# Side-chain swaps in a nanobody against ZapA

The target is cell division protein ZapA from a Deltaproteobacteria bacterium.

Target sequence: MATKKSVSVRILDQTFHMTTDASPERVDKIAEFLSKNLQQAIMKSKSGSPYQAAILAALNITEKYFDAIEKQGELKSRVTEKSKKILGLLESAGSPAKHP

Starting nanobody, numbered sequentially along its chain: DVQLVESGGGLVQPGGSLRLSCAASGDVSSIIIMGWYRQAPGKQRELVATIDRGGVTKYADSVKGRFTISRDNAKNTVYLQMNSLRPEDTAVYYCNAVTLDAENTLNKYWGQGTLVTVSS

Here is the predicted structure of the unmutated complex.
Amino acid sequence: MATKKSVSVRILDQTFHMTTDASPERVDKIAEFLSKNLQQAIMKSKSGSPYQAAILAALNITEKYFDAIEKQGELKSRVTEKSKKILGLLESAGSPAKHP
Amino acid sequence: DVQLVESGGGLVQPGGSLRLSCAASGDVSSIIIMGWYRQAPGKQRELVATIDRGGVTKYADSVKGRFTISRDNAKNTVYLQMNSLRPEDTAVYYCNAVTLDAENTLNKYWGQGTLVTVSS
């Protein structure tokens, strides 16, 4: 089990201190992803409110989360279908062909 | 307040390259994001690329792989390197900056624009 550590994370113009057991590489990836979503929300926002921009970013991230869950379900179904097709091909190959 | 001055626009043949510059002055320490928009005749202004203070970039799908945004913090200047230009890239390109002021309010500033024409 990884020990939690205090890390510093820069998001836009601010530095945050947080405790996490995530790797430095994962923390950087999270920070980059959040920064991109915040940039988009700020640029789209008509409000001068950083709070409302953060809510818009959170909504966009939440939609991406549910899209990822849906795509994961689609992939699982496709793997199941392909597995059934492979089993069918193996069963067929075991049945019919005889050498002349 | 922040003032933005674009330069580097011009006429170029398809497949060519241009580099746009945007110099920021005034209250530059408050800037958290800079970027480029473009507006073609008869069309809505669209976001092209952004870069934040930490160097994180984001691009419109139509320009990914062809355009690169970068910045020089010492000069408070952002650049847009535009490669493999197409007639569809013809537009007035506007620099934009977003500040976060001491009252925790986001403010947006615009340059006057620089014309890019891509024509055979």

All structures here, and the effect of every swap, come from computer prediction rather than measurement.

## Around ZapA's Leu12 and Gln39

Q: What happens when the nanobody's isoleucine 51, in CDR2, is changed to glutamine?

A: The mutant is predicted to bind about as well as the starting design, which is kept. Either residue only grazes ZapA's Gln39. The nanobody's Leu47 and Thr50 lose contact with ZapA's Met43, at no evident cost.

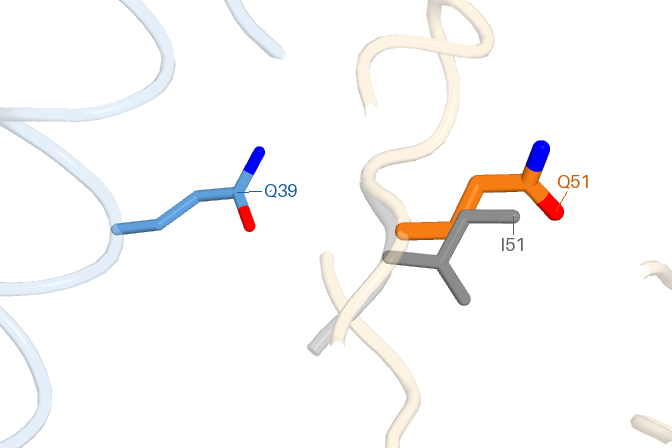
Isoleucine 51 to glutamine beside ZapA's Gln39, with the old side chain gray, the new one orange and target residues blue. Only one of the repeated predictions is pictured each time, with dashes for its possible hydrogen bonds; only those that persist from model to model count as bonds in the text.

Q: What about isoleucine 33 to valine in CDR1, with leucine 100 to phenylalanine in CDR3?

A: This mutant is predicted to bind far worse, and no reliable complex emerges. The original Ile33 nestles among ZapA's Leu12, Gln39, Ile42 and Met43, whereas the nanobody's Leu100 is peripheral. Valine may underfill that largely hydrophobic patch, though either swap could be responsible.

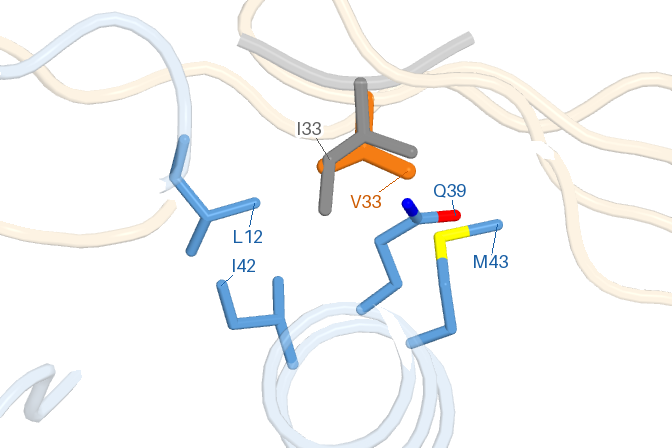
Isoleucine 33 to valine, with ZapA's Leu12, Gln39, Ile42 and Met43.

Q: How does CDR1 respond to isoleucine 32 to valine plus isoleucine 33 to alanine?

A: Predicted binding is again much worse, with no trustworthy placement on the target. Both side chains shrink: Ile32, which rests against ZapA's Asp13, and Ile33 on the hydrophobic patch. Lost nonpolar contact at position 33 would fit both this mutant and the previous one, but neither isolates it.

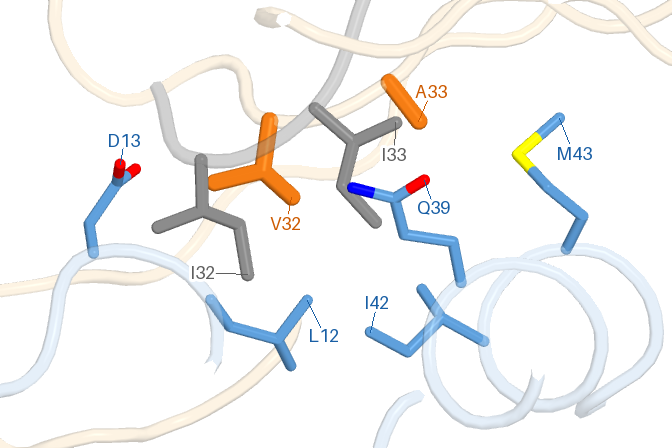
Isoleucine 32 to valine and isoleucine 33 to alanine, near ZapA's Leu12, Asp13, Gln39, Ile42 and Met43.

Q: What does glycine 54 to asparagine do in CDR2?

A: It is predicted to bind better, and becomes the best design so far. Glycine hardly reaches ZapA, while asparagine hydrogen-bonds to the target's Arg10 and the backbone of its Leu12. A short amide, able to donate and accept hydrogen bonds, seems to suit this strand and loop. The nanobody's framework Tyr37 also gains a hydrogen bond to the backbone of ZapA's Met43.

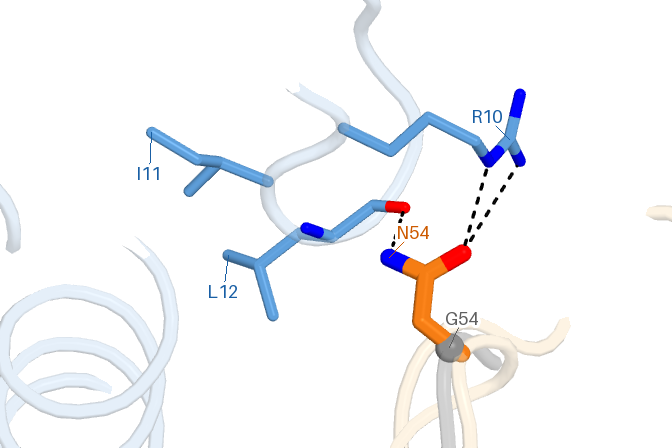
Glycine 54 to asparagine, with ZapA's Arg10, Ile11 and Leu12.

Q: With Asn54 in place, what comes of aspartate 52 to glutamine in CDR2 and asparagine 104 to arginine in CDR3?

A: The mutant is predicted to bind far worse, and cannot be placed with confidence. The original Asp52 lies against ZapA's Leu12 and hydrogen-bonds to its Gln39, while the nanobody's Asn104 only skims the target. Longer, neutral glutamine may disturb that fit, although arginine could share the blame.

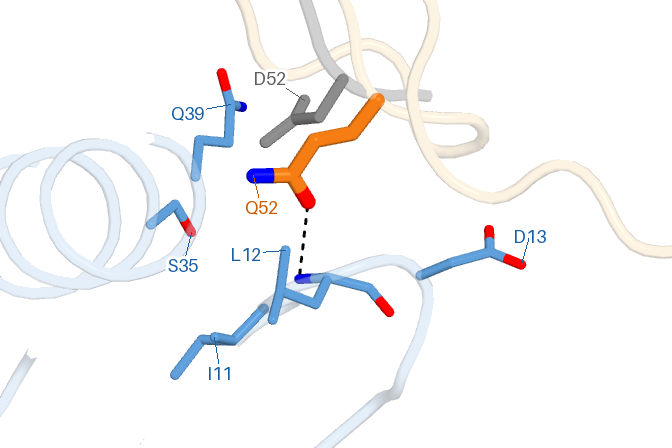
Aspartate 52 to glutamine, near ZapA's Leu12, Asp13, Ser35 and Gln39.

## ZapA's helix and the Gly48 loop

Q: How does lysine 58 to leucine in CDR2 fare alongside leucine 106 to tyrosine in CDR3?

A: The pair is predicted to bind better, and joins Asn54 in the best design so far. Lysine meets ZapA's Lys36 and Gln40, whereas leucine meets its Gln39 and Gln40, possibly relieving repulsion between like charges. Tyrosine keeps the old contacts with ZapA's Ile42, Gly48 and Pro50, including a backbone-to-backbone hydrogen bond with Gly48, and its broad ring also reaches the target's Ser49. Either swap, or both, may supply the gain.

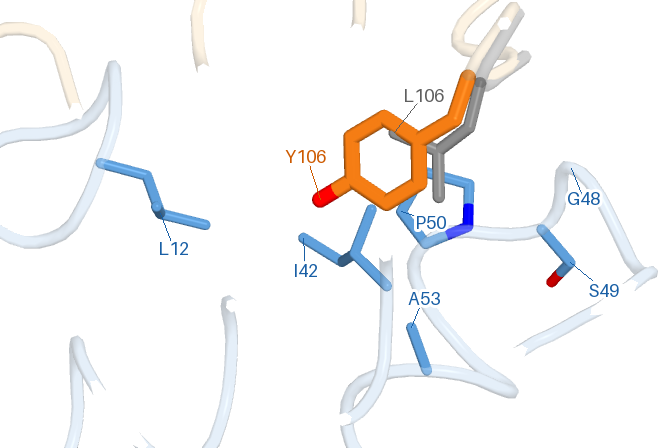
Leucine 106 to tyrosine, with ZapA's Ile42, Gly48, Ser49 and Pro50.

Q: What follows from aspartate 52 to serine alone?

A: Serine is predicted to bind worse. It loses aspartate's hydrogen bond to ZapA's Gln39 and scarcely reaches either that residue or the target's Leu12. The nanobody's Ile33 also loses touch with Leu12. Serine is polar but apparently too short.

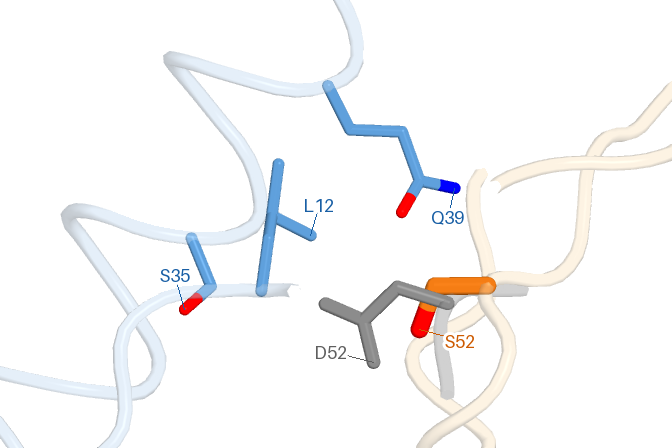
Aspartate 52 to serine, with ZapA's Leu12, Ser35 and Gln39.

Q: What is the effect of threonine 57 to glutamate in CDR2?

A: Predicted binding is essentially unchanged, and threonine stays. Both residues merely brush ZapA's Lys36, so the added negative charge forms no salt bridge with it.

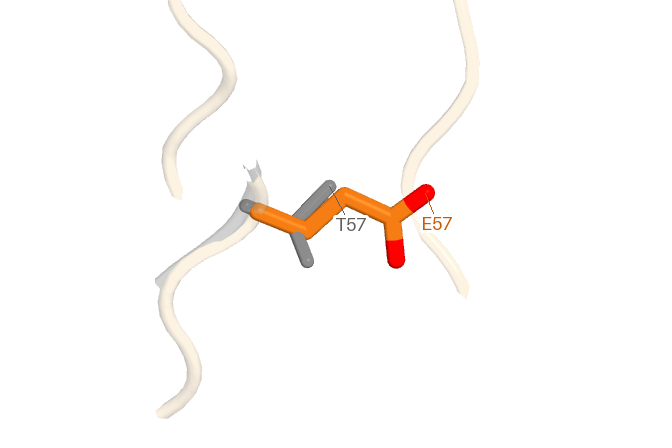
Threonine 57 to glutamate, with no target residue close enough to be drawn.

Q: What about leucine 58 to tyrosine with tyrosine 106 to phenylalanine?

A: This combination is predicted to bind worse. Tyr58 gains a hydrogen bond to ZapA's Gln40 but gives up leucine's contact with its Gln39. Phe106 keeps all of tyrosine's contacts despite lacking the hydroxyl. The contacts offer no clear explanation, and show that a new hydrogen bond is no guarantee of improvement.

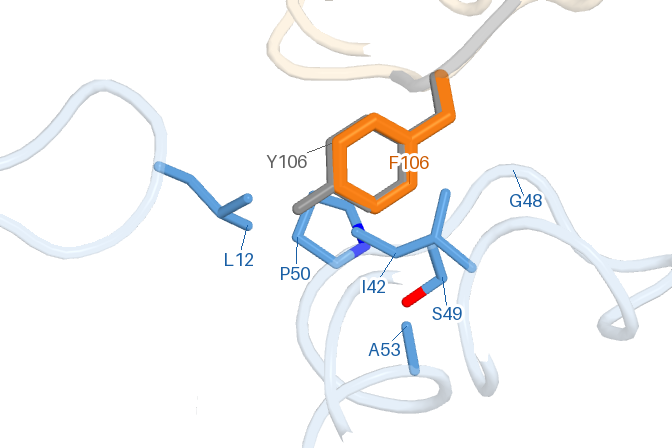
Tyrosine 106 to phenylalanine, with ZapA's Ile42, Gly48, Ser49 and Pro50.

Q: How does CDR3 take asparagine 104 to lysine and tyrosine 106 to tryptophan?

A: The mutant is expected to bind worse than the best design so far. Lysine stays on the fringe, as asparagine does. Tryptophan keeps the backbone bond with ZapA's Gly48 but loses contact with its Ser49. The larger ring may fit this loop less well, though the lysine's part is unknown.

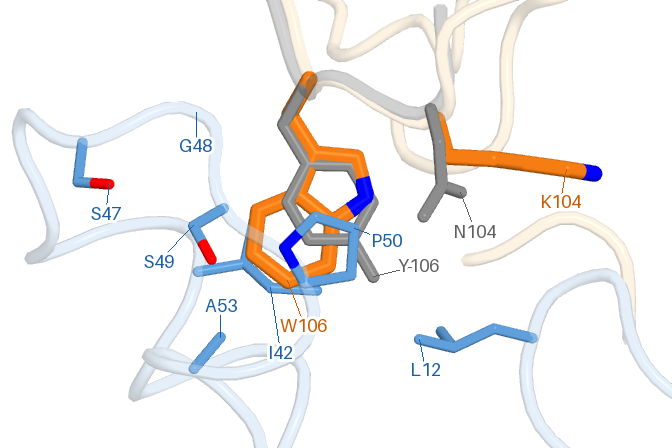
Tyrosine 106 to tryptophan and asparagine 104 to lysine, near ZapA's Ile42, Gly48, Ser49 and Pro50.

Q: And tyrosine 106 to proline with lysine 108 to arginine, also in CDR3?

A: Together they are predicted to bind far worse. Proline has no backbone NH to donate, and the hydrogen bond with ZapA's Gly48 disappears, along with contacts to its Ile42, Ser49 and Pro50. Lysine bonds to the backbone of ZapA's Ile42, Met43 and Ser45, around the helix end, and arginine loses the Met43 bond. Both losses plausibly matter.

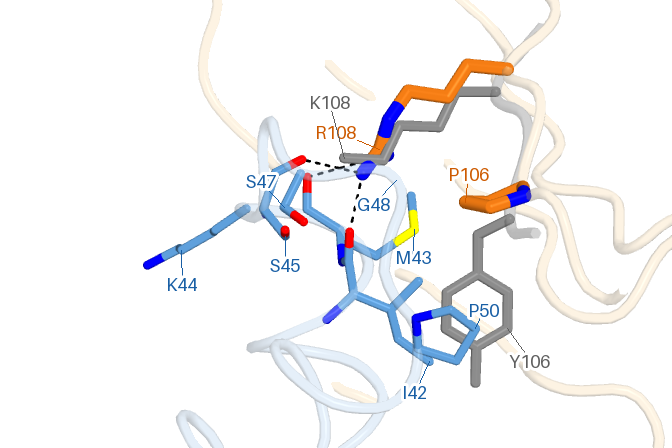
Tyrosine 106 to proline and lysine 108 to arginine, with ZapA's Ile42, Met43, Ser45, Gly48 and Pro50.

## Across the site, from ZapA's Asp13 to Pro50

Q: What results from isoleucine 32 to serine in CDR1 and threonine 50 to phenylalanine in CDR2?

A: Predicted binding is far worse. Serine hydrogen-bonds to ZapA's Asp13, which also gains a salt bridge from the nanobody's Arg53. Phenylalanine, however, keeps only threonine's contact with ZapA's Met43 and cannot replace its hydrogen bond to the target's Gln39. That loss may outweigh the gains, but the swaps are not tested separately.

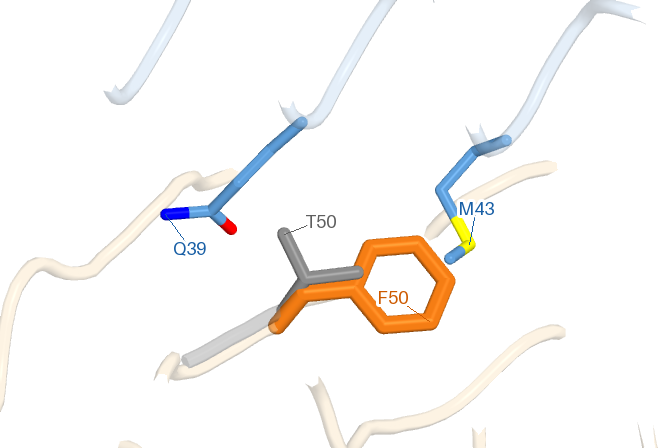
Threonine 50 to phenylalanine, with ZapA's Gln39 and Met43.

Q: What does aspartate 52 to tyrosine do by itself?

A: It is predicted to bind much worse. Tyrosine hydrogen-bonds to ZapA's Asp13, but now bonds to the target's Gln39 through its backbone rather than its side chain. The nanobody's Ile32 loses ZapA's Asp13, and its Ile33 loses ZapA's Leu12 and Gln39, suggesting that the ring crowds out CDR1. With serine also unfavorable, this position seems to need aspartate's particular reach and chemistry.

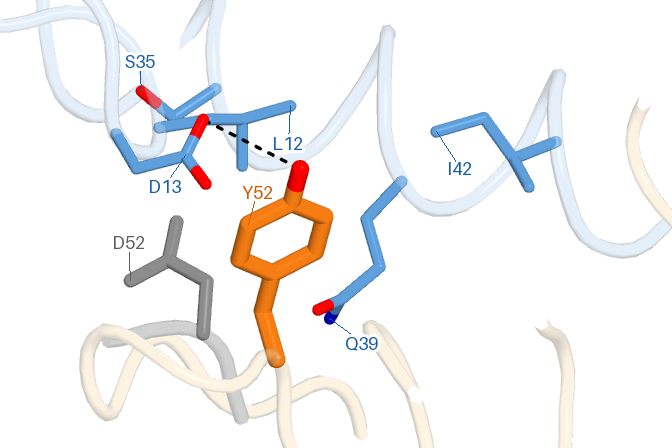
Aspartate 52 to tyrosine, with ZapA's Leu12, Asp13, Gln39 and Ile42.

Q: How about threonine 50 to asparagine with tyrosine 106 to aspartate?

A: The prediction is for far worse binding. Asn50 loses the hydrogen bond to ZapA's Gln39 and hardly meets its Met43. Asp106 still bonds to the backbone of ZapA's Gly48 but abandons its Ile42, Ser49 and Pro50. A small charged group is probably a poor cover for that mostly nonpolar surface, though both swaps remove contacts.

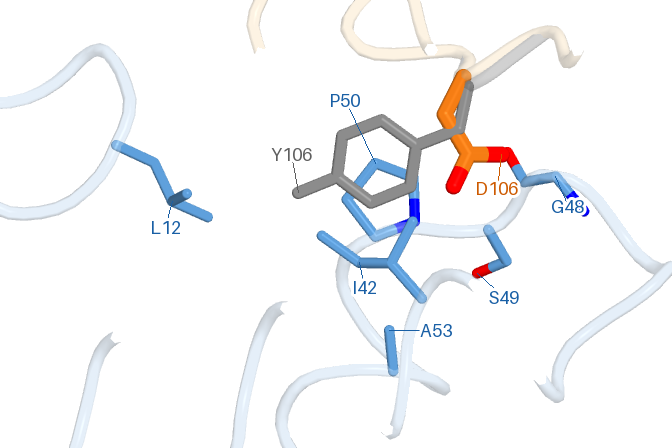
Tyrosine 106 to aspartate, with ZapA's Ile42, Gly48, Ser49 and Pro50.

Q: What happens with valine 56 to asparagine in CDR2?

A: This mutant is predicted to bind worse. Valine lies along ZapA's helix against Glu32, Ser35 and Lys36, and of these asparagine keeps only Ser35. Its backbone still bonds to ZapA's Gln39, so the cost probably comes from losing valine's branched, nonpolar fit.

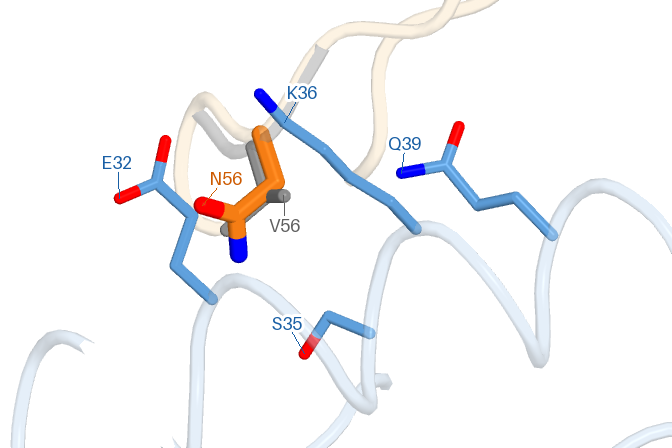
Valine 56 to asparagine, with ZapA's Glu32, Ser35, Lys36 and Gln39.

Q: What comes of isoleucine 33 to leucine with tyrosine 106 to phenylalanine?

A: The pair is expected to bind worse. In the best design so far, Ile33 touches ZapA's Leu12, Gln39 and Ile42, and leucine trades Leu12 for the target's Met43. Phe106 retains tyrosine's contacts. The altered branching or the missing hydroxyl could be responsible.

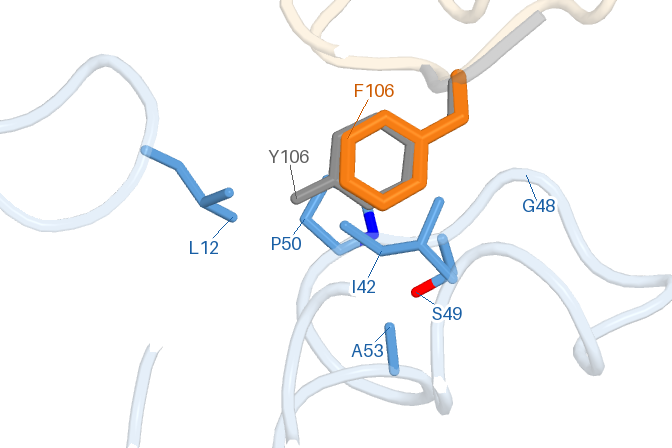
Tyrosine 106 to phenylalanine, beside ZapA's Ile42, Gly48, Ser49 and Pro50.

Q: And asparagine 104 to phenylalanine with tyrosine 106 to phenylalanine?

A: Here too, predicted binding is worse. Position 104 stays at the margin of ZapA's Gly48 and Pro50, and position 106 keeps its contacts, so these do not explain the drop. Every mutant with Phe106 falls behind, hinting that tyrosine's hydroxyl matters, but each carries another swap.

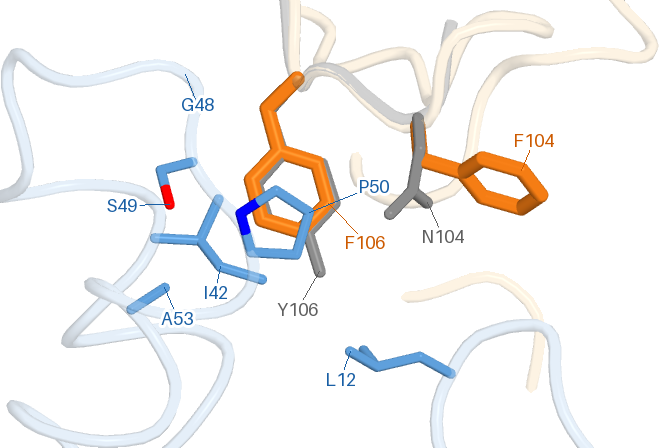
Asparagine 104 and tyrosine 106, each to phenylalanine, near ZapA's Ile42, Gly48, Ser49 and Pro50.

## The whole interface

The best design overall combines glycine 54 to asparagine, lysine 58 to leucine and leucine 106 to tyrosine. It is predicted to bind better than the start, with moderate confidence in the modelled interface.

Final sequence: DVQLVESGGGLVQPGGSLRLSCAASGDVSSIIIMGWYRQAPGKQRELVATIDRNGVTLYADSVKGRFTISRDNAKNTVYLQMNSLRPEDTAVYYCNAVTLDAENTYNKYWGQGTLVTVSS

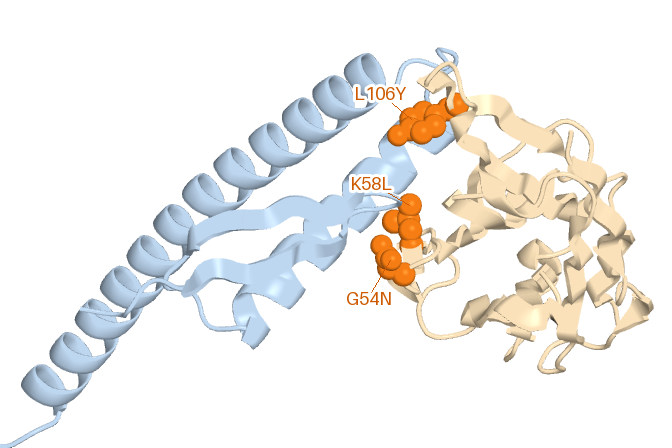
The final complex, with ZapA pale blue, the nanobody pale orange and side chains that differ from the start as orange spheres.

Q: What do the predictions favor in a binder for this target?

A: They favor compact polar side chains around ZapA's Gln39, supplied by the nanobody's Thr50 and Asp52, and asparagine at 54 to engage ZapA's Arg10 and Leu12 backbone. Nonpolar residues complete the fit: isoleucine at 33 over ZapA's Leu12 and Ile42, and valine at 56 and leucine at 58 along its helix. In CDR3, they favor tyrosine at 106, covering ZapA's Ile42 and Pro50 while its backbone bonds to Gly48, and lysine at 108 against the helix end. Support is clearest at nanobody positions 52, 54 and 56, where swaps are tested alone.

The predictions argue against serine or tyrosine at 52 and asparagine at 56. On evidence from paired swaps, they also discourage shrinking position 33, replacing threonine at 50, and putting proline or aspartate at 106. Extra polar bonds do not appear to pay when they come at the expense of the close fit around ZapA's Leu12, Gln39 and Ile42.